# Side-chain recognition in a minibinder against a methyltransferase domain

The target was the methyltransferase type 12 domain-containing protein of Candidatus Thioglobus.

Target sequence: MIDIGCGVSILADNLLAKGFNNISLLELSTIALETLKHRLKKSADKLTLYNENILDFESDSTFKLWHDRAVFHFLTDPKDQQTYLQKLDQYLQKDGLFLLATFSPDGPKECSKLNIVQYDQTKICNLLGDKFSLIKTLNEKHPHPNGSIQSFNYFLFQKTK

Starting binder: MAREILRFLERNVDVLSDREIADIAGQVRYALAGVPAQGVYSFLRRHGKEEFLKAFREFLEEQ

Backbone model:
């Protein structure tokens, strides 16, 4: 699997604790990856780390699961959205799963004063085209510490072609 | 500490790359809001450094 823009997230820690292998992390921030490696100590040796921009990503590997939580929706330029989708198509295996979380249309239009793009099912399905089949969607509302409510859509796709 | 990082970025905007700004600013935003460095970088590429520093100042003032 690959996690896009993992930051210092504990997802890798949780997957390693459950005995998962073949975990790849893609993160632009050198500082974030060094922080994560320091926290995981020797367990970090079980990870494949890409200190890269997703838009320039290159790998000799392909993946069965592509996870993106609130990274894709910061790509507000349509050219960058298309480049991301080209990387997704190139590196996600046929029958592989794409798990995506974004702000929903009833959610915020910004995250921490930075523009985002909101997605509903229609918008994301139109972008992905007929190579991807939507399996499941879920909406969740998360209280923010500042008192606002963040509404997220979660999409699970399978690459069918 | 967050205001000190903002002042550092403001003083050094002319010599820092967008990737360096995203890396440094991403640590503050991770600590406060969990915003990925890719998000900061994408904003910098589209809107420029001055617009980003304005957004960063506004974000910190609301914390």
């Amino acid at each position: 699997m690959i996690d896009i823009g993992c930051g210092v997230s504990i997802l890798a820690d949780n997957l390693l604790a459950k005995g998962f292998n073949n975990i790849s992390l893609l993160e632009l921030s050198t500082i974030a990856l060094e922080t994560l490696k320091h926290r995981l100590k020797k367990s970090a040796d079980k990870l494949t780390l890409y200190n890269e921009n997703i838009l320039d990503f290159e790998s000799d590997s392909t993946f069965k699961l592509w996870h993106d939580r609130a990274v894709f929706h910061f790509l507000t330029d349509p050219k960058d959205q298309q480049t991301y989708l080209q990387k997704l198509d190139q590196y996600l295996q046929k029958d592989g799963l794409f798990l995506l979380a974004t702000f929903s249309p009833d959610g915020p239009k910004e995250c921490s004063k930075l523009n985002i793009v909101q997605y509903d099912q229609t918008k994301i399905c139109n972008l992905l085209g007929d190579k991807f089949s939507l399996i499941k969607t879920l909406n969740e509302k998360h209280p923010h510490p500042n008192g606002s409510i963040q509404s997220f859509n979660y999409f699970l796709f399978q690459k069918t072609k | 500490m967050a205001r000190e990082i903002l002042r550092f970025l403001e003083r050094n905007v002319d010599v820092l790359s967008d990737r360096e700004i995203a890396d440094i600013a991403g640590q503050v935003r991770y600590a406060l809001a969990g915003v990925p460095a890719q998000g900061v970088y994408s904003f910098l590429r589209r809107h420029g450094k001055e617009e980003f520093l304005k957004a960063f100042r506004e974000f910190l003032e609301e914390q």

All complexes were modelled, so structures and binding outcomes alike are predictions rather than measurements.

## 1. A37E/R46E

Binder Ala37, in helix 3, rested on target Ser29, while Arg46 hydrogen-bonded to target Thr76 and lay against Asp77. The mutations were expected to hurt binding badly, and no reliable complex emerged. Placing a negative charge near Asp77 may have contributed.

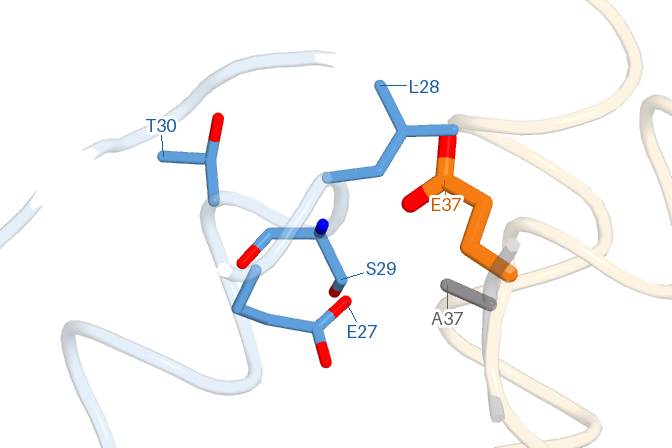
A37E near target Leu28 and Ser29, with the old side chain gray, the new one orange and target residues blue. These views use one predicted model apiece and draw its polar contacts as dashes; the discussion ignores those that don't recur across predictions.

## 2. Y30V/A37M/Q38W

The binder's Tyr30 touched target Gly7 and Val8, Ala37 touched Ser29, and Gln38 met Ile54 and Val71. This mutant was expected to hurt greatly. Its placement was uncertain, perhaps because methionine and tryptophan crowded the start of helix 3.

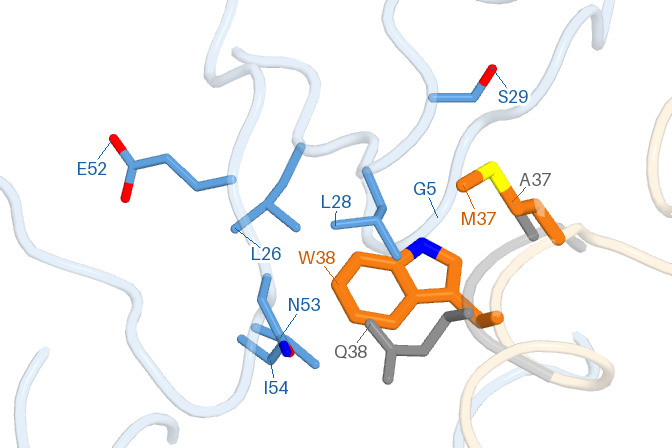
Q38W and A37M near target Leu28, Ser29 and Ile54.

## 3. Y41L/F43Y/R46D

Along helix 3, Tyr41 covered target Leu28, Phe43 met Leu114, and Arg46 engaged Thr76 and Asp77. Changing them was expected to hurt severely. No dependable pose resulted; an acid near target Asp77 was again one suspect.

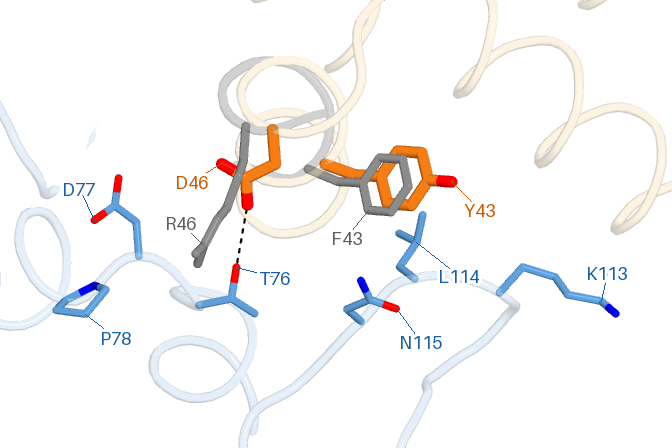
R46D and F43Y near target Thr76, Asp77 and Leu114.

## 4. G26S/Y30G/Q38L

In helix 2, Gly26 had no lasting contact and Tyr30 touched target Gly7 and Val8; Gln38 lay on Ile54 and Val71. The combination was expected to help and became the current lead.

Leu38 kept glutamine's partners and added target Leu75, plausibly suiting this nonpolar patch better than an amide. Ser26 grazed target Ser29, while Gly30 lost tyrosine's contacts. Elsewhere, binder Ala37 reached Leu28 and Ser42 bonded to the Phe74 backbone, although Arg29 lost its bond to Ser112 and contact with Leu114.

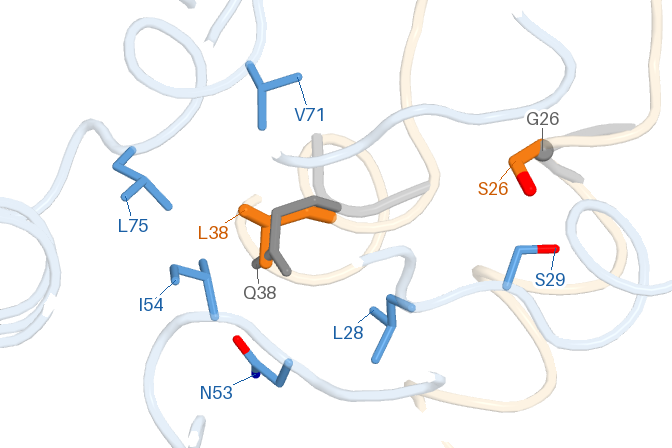
Q38L and G26S near target Ser29, Ile54, Val71 and Leu75.

## 5. D23M/A33Y

Asp23, in helix 2, hydrogen-bonded to target Ser29 and the backbone of Thr30 and Ile31; Ala33 only brushed Cys111 and Ser112. The pair was expected to hurt substantially. Met23 kept the packing but lost the hydrogen bonds, a likely cost, while Tyr33 reached target His144 and Pro145.

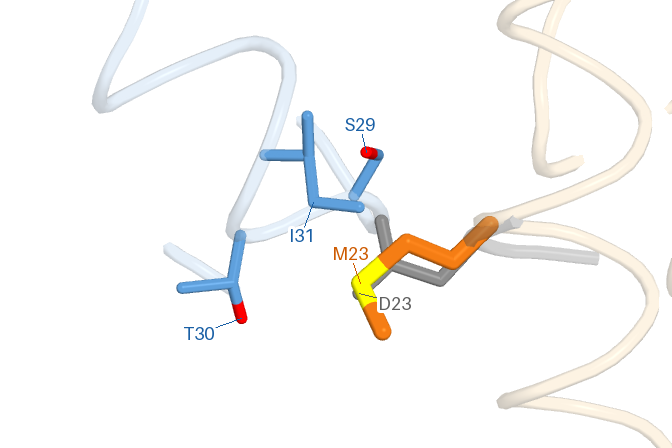
D23M beside target Ser29, Thr30 and Ile31.

## 6. L32F/V40A/F59E

Binder Leu32 and Val40 skimmed target Ser112 and Leu114, respectively, and Phe59, in helix 4, lay on Ser112 and Lys113. Little change was expected, and the current lead stayed. Phe32 settled against Ser112 and Leu114, Ala40 remained marginal, and Glu59 kept phenylalanine's partners. Gains and losses may have cancelled.

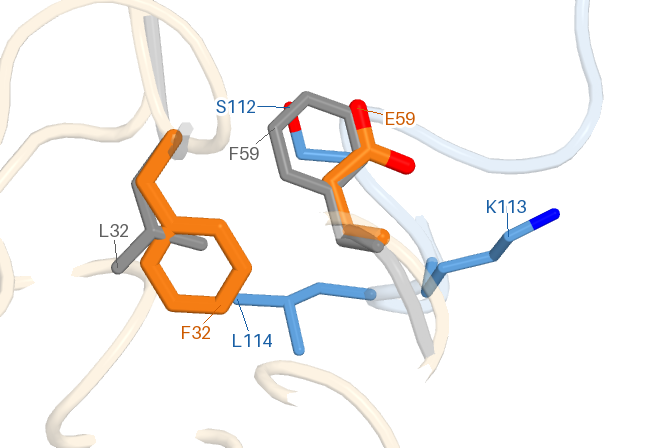
F59E and L32F near target Ser112, Lys113 and Leu114.

## 7. H47K/F52I

Binder His47 lightly touched target Asn115, and Phe52, in helix 4, rested on Leu114. These mutations were expected to hurt heavily, leaving no trustworthy pose. Losing the ring at 52 might have disturbed the interface or the binder's own packing.

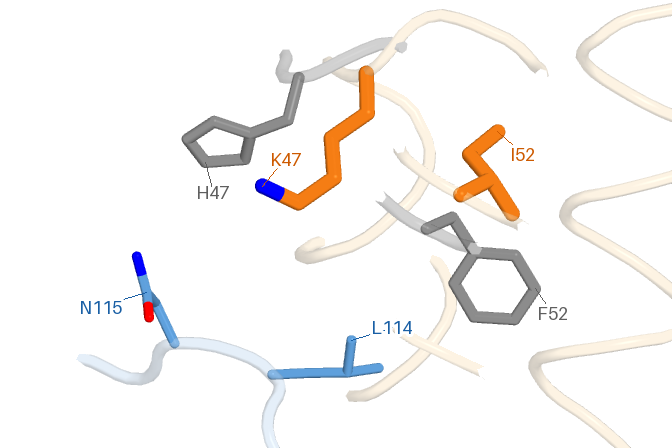
F52I and H47K, overlaid on the earlier pose, near target Leu114 and Asn115.

## 8. R29Y/G39A

Arg29, in helix 2, now only grazed target Val8, and Gly39, in helix 3, skimmed Phe74 and Leu114. This mutant was expected to help greatly and became the current lead.

Tyr29 lay against target Ser112 and Leu114, and Ala39 against Phe74. The ring and methyl group probably filled loosely packed space, and alanine also favors helices, but their contributions were not separated. Binder Ser26 gained a hydrogen bond to target Ser29 and Glu58 met Lys113, while Val35 left Cys111 and Leu38 left Val71.

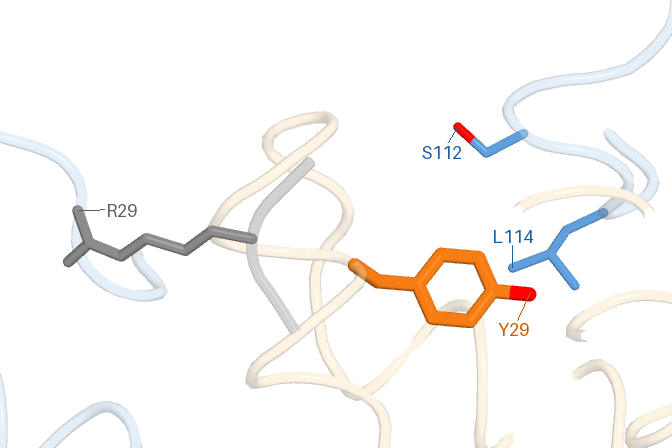
R29Y near target Ser112 and Leu114, with the old binder overlaid on the new pose.

## 9. D23F/R46H/A55D

Binder Asp23 bonded to target Ser29 through Ile31, Arg46 bonded to Thr76, and Ala55 brushed Lys113 and Leu114. Replacing them was expected to hurt badly. The binder had no convincing placement, possibly because both polar anchors changed at once.

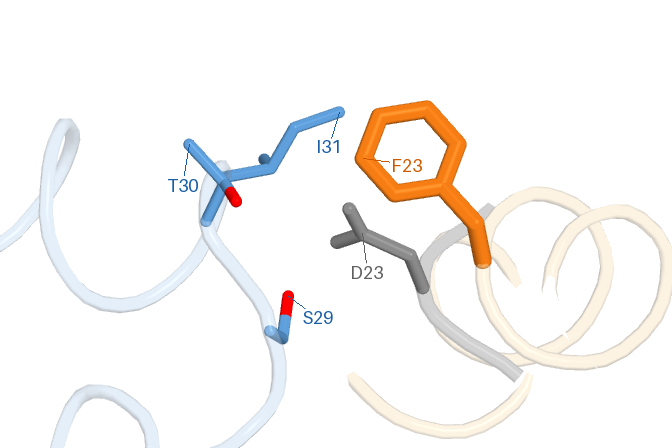
D23F near target Ser29, Thr30 and Ile31.

## 10. D23Q/Y29L

Binder Asp23 held target Ser29 through Ile31, and Tyr29 covered Ser112 and Leu114. The mutant was expected to hurt. Gln23 bonded to Thr30 but no longer to Ser29 or Ile31, and Leu29 scarcely reached Ser112. Binder Ser26 also lost its hydrogen bond. Either mutation could have loosened the fit.

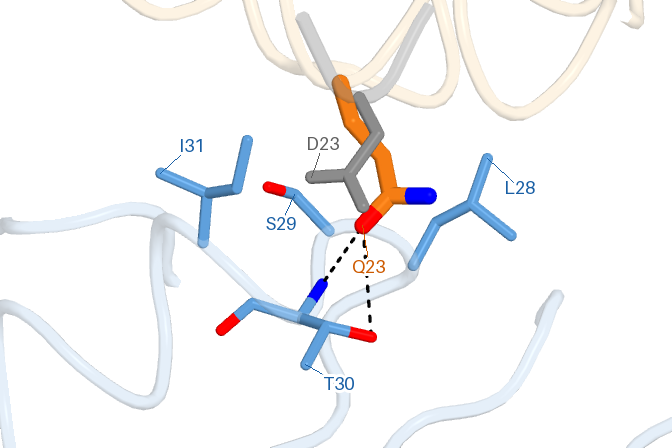
D23Q beside target Ser29, Thr30 and Ile31.

## 11. D23Q/Q27V

Here the same Asp23 mutation accompanied one at Gln27, which lay on target Ile31. This too was expected to hurt. Val27 kept that contact, but Gln23 bonded to the backbone of target Leu28 and Thr30, while binder Arg19 lost its hold on Leu28 and Asn51. A neutral amide apparently could not reproduce the carboxylate's network.

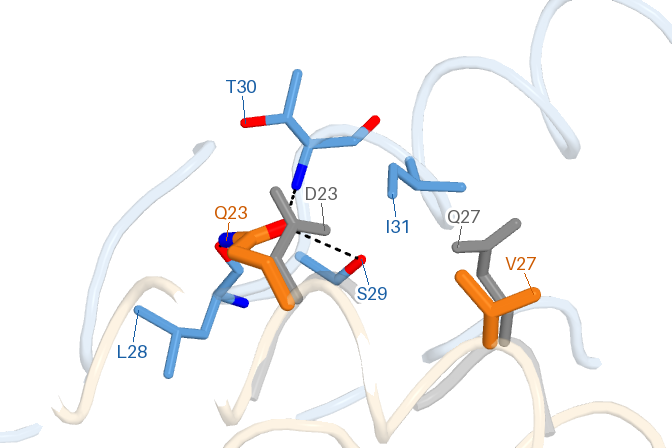
D23Q and Q27V along target Leu28 through Ile31.

## 12. R46K/F59Y

Binder Arg46 bonded to both the side chain and backbone of target Thr76 and touched Asp77; Phe59 met Ser112 and Lys113. These conservative mutations were expected to hurt. Tyr59 kept its partners, but Lys46 retained only the side-chain bond, suggesting that arginine's broad guanidinium group offered more than charge.

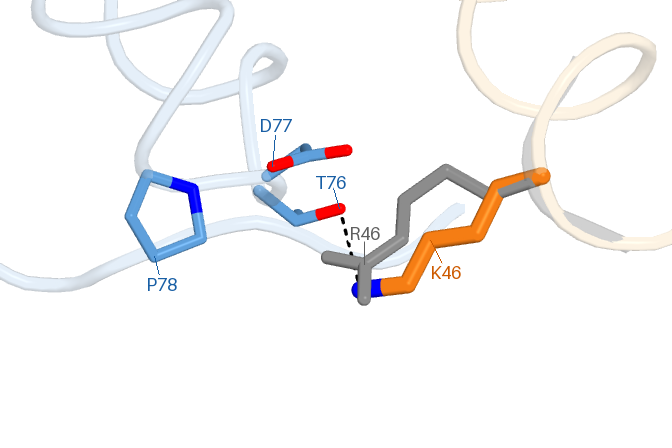
R46K near target Thr76 and Asp77.

## 13. R19F/R46S/F52Q

Arg19, in helix 2, bonded to the backbone of target Leu28 and Asn51, while Arg46 held Thr76 and Phe52 touched Leu114. The set was expected to hurt severely and gave no reliable complex. Phenylalanine cannot donate side-chain hydrogen bonds and serine lacks arginine's reach, so several supports were probably lost together.

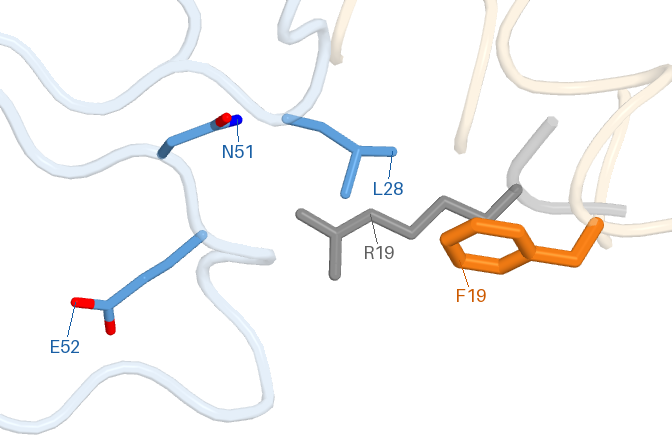
R19F, overlaid on the earlier pose, near target Leu28 and Asn51.

## 14. A39V/F59P

Binder Ala39 sat against target Phe74, and Phe59 against Ser112 and Lys113. The mutations were expected to hurt greatly, and the pose was unresolved. Branched valine may have crowded Phe74, or proline may have distorted helix 4.

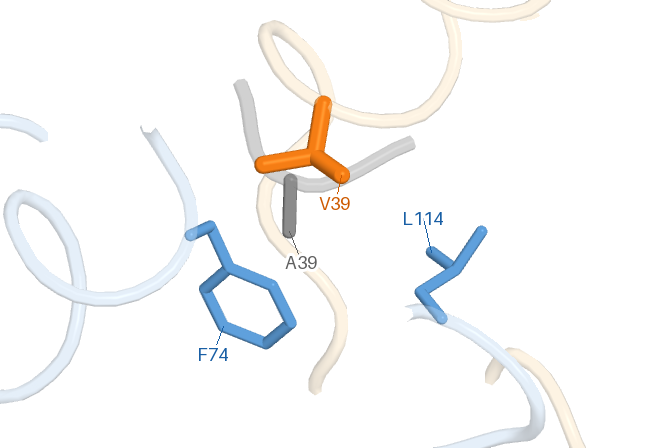
A39V near target Phe74 and Leu114.

## 15. D23E/Y29F/E58K

Binder Asp23 bonded to target Ser29 through Ile31, Tyr29 covered Ser112 and Leu114, and Glu58 touched Lys113. The mutant was expected to make little difference and was not carried forward.

All the new residues kept their predecessors' contacts, suggesting that a carboxylate at 23 and a ring at 29 sufficed. Binder Arg46 traded a hydrogen bond to Thr76 for a salt bridge with Asp77, while Arg19 and Ser26 lost bonds to target Asn51 and Ser29, respectively.

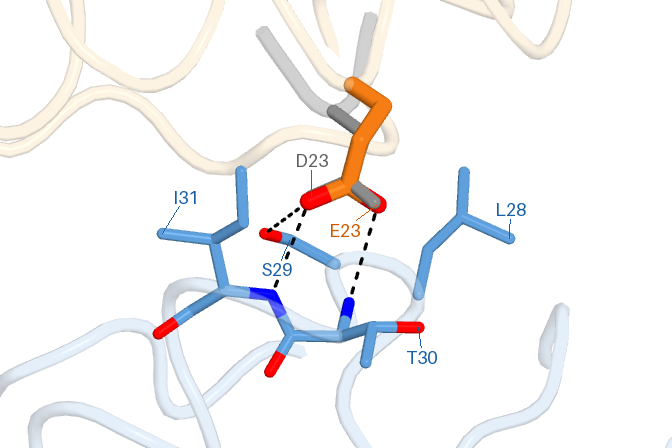
D23E beside target Ser29, Thr30 and Ile31.

## 16. F59M/E62R

In helix 4, Phe59 lay on target Ser112 and Lys113, and Glu62 formed a salt bridge with Lys113. The pair was expected to hurt. Met59 touched only Ser112, and Arg62 brought a positive charge close to Lys113, probably turning attraction into repulsion.

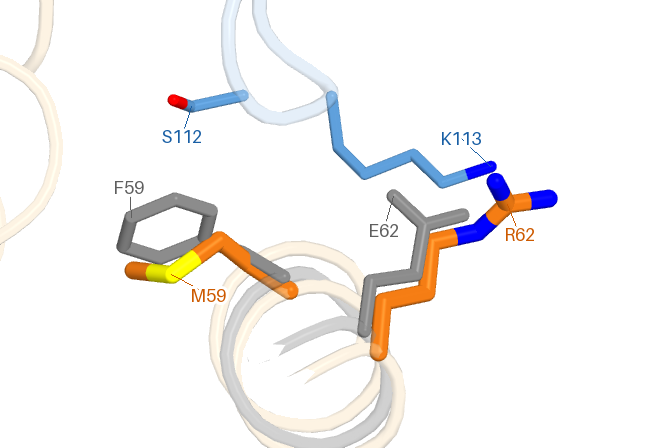
F59M and E62R near target Ser112 and Lys113.

## The resulting design

The best design was mutant 8, carrying G26S/R29Y/Y30G/Q38L/G39A. It had a confidently modelled interface and was predicted to bind far better than the starting binder.

Final binder: MAREILRFLERNVDVLSDREIADIASQVYGALAGVPALAVYSFLRRHGKEEFLKAFREFLEEQ

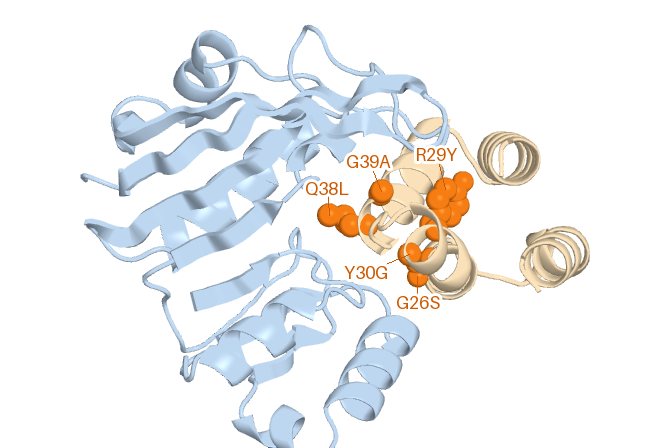
The final complex, with the target pale blue, the binder pale orange and mutated side chains as orange spheres.

## What the target wants from a binder

Because mutations came in groups, these preferences remain inferences. The predictions favored polar anchors: binder Arg19 on the backbone of target Leu28 and Asn51, aspartate or glutamate at 23 facing Ser29 through Ile31, Arg46 on Thr76, and Glu62 opposite Lys113.

They also favored close nonpolar packing: tyrosine or phenylalanine at binder position 29, with Phe43 and Phe52, around target Leu114; leucine at 38 against Leu75; and alanines at 37 and 39 against Leu28 and Phe74. Tyr30 appeared dispensable.

The predictions argued against uncharged residues at 23, replacing Arg46 even with lysine, losing the ring at 52, bulkier side chains at 37 through 39, proline at 59, and a positive charge at 62.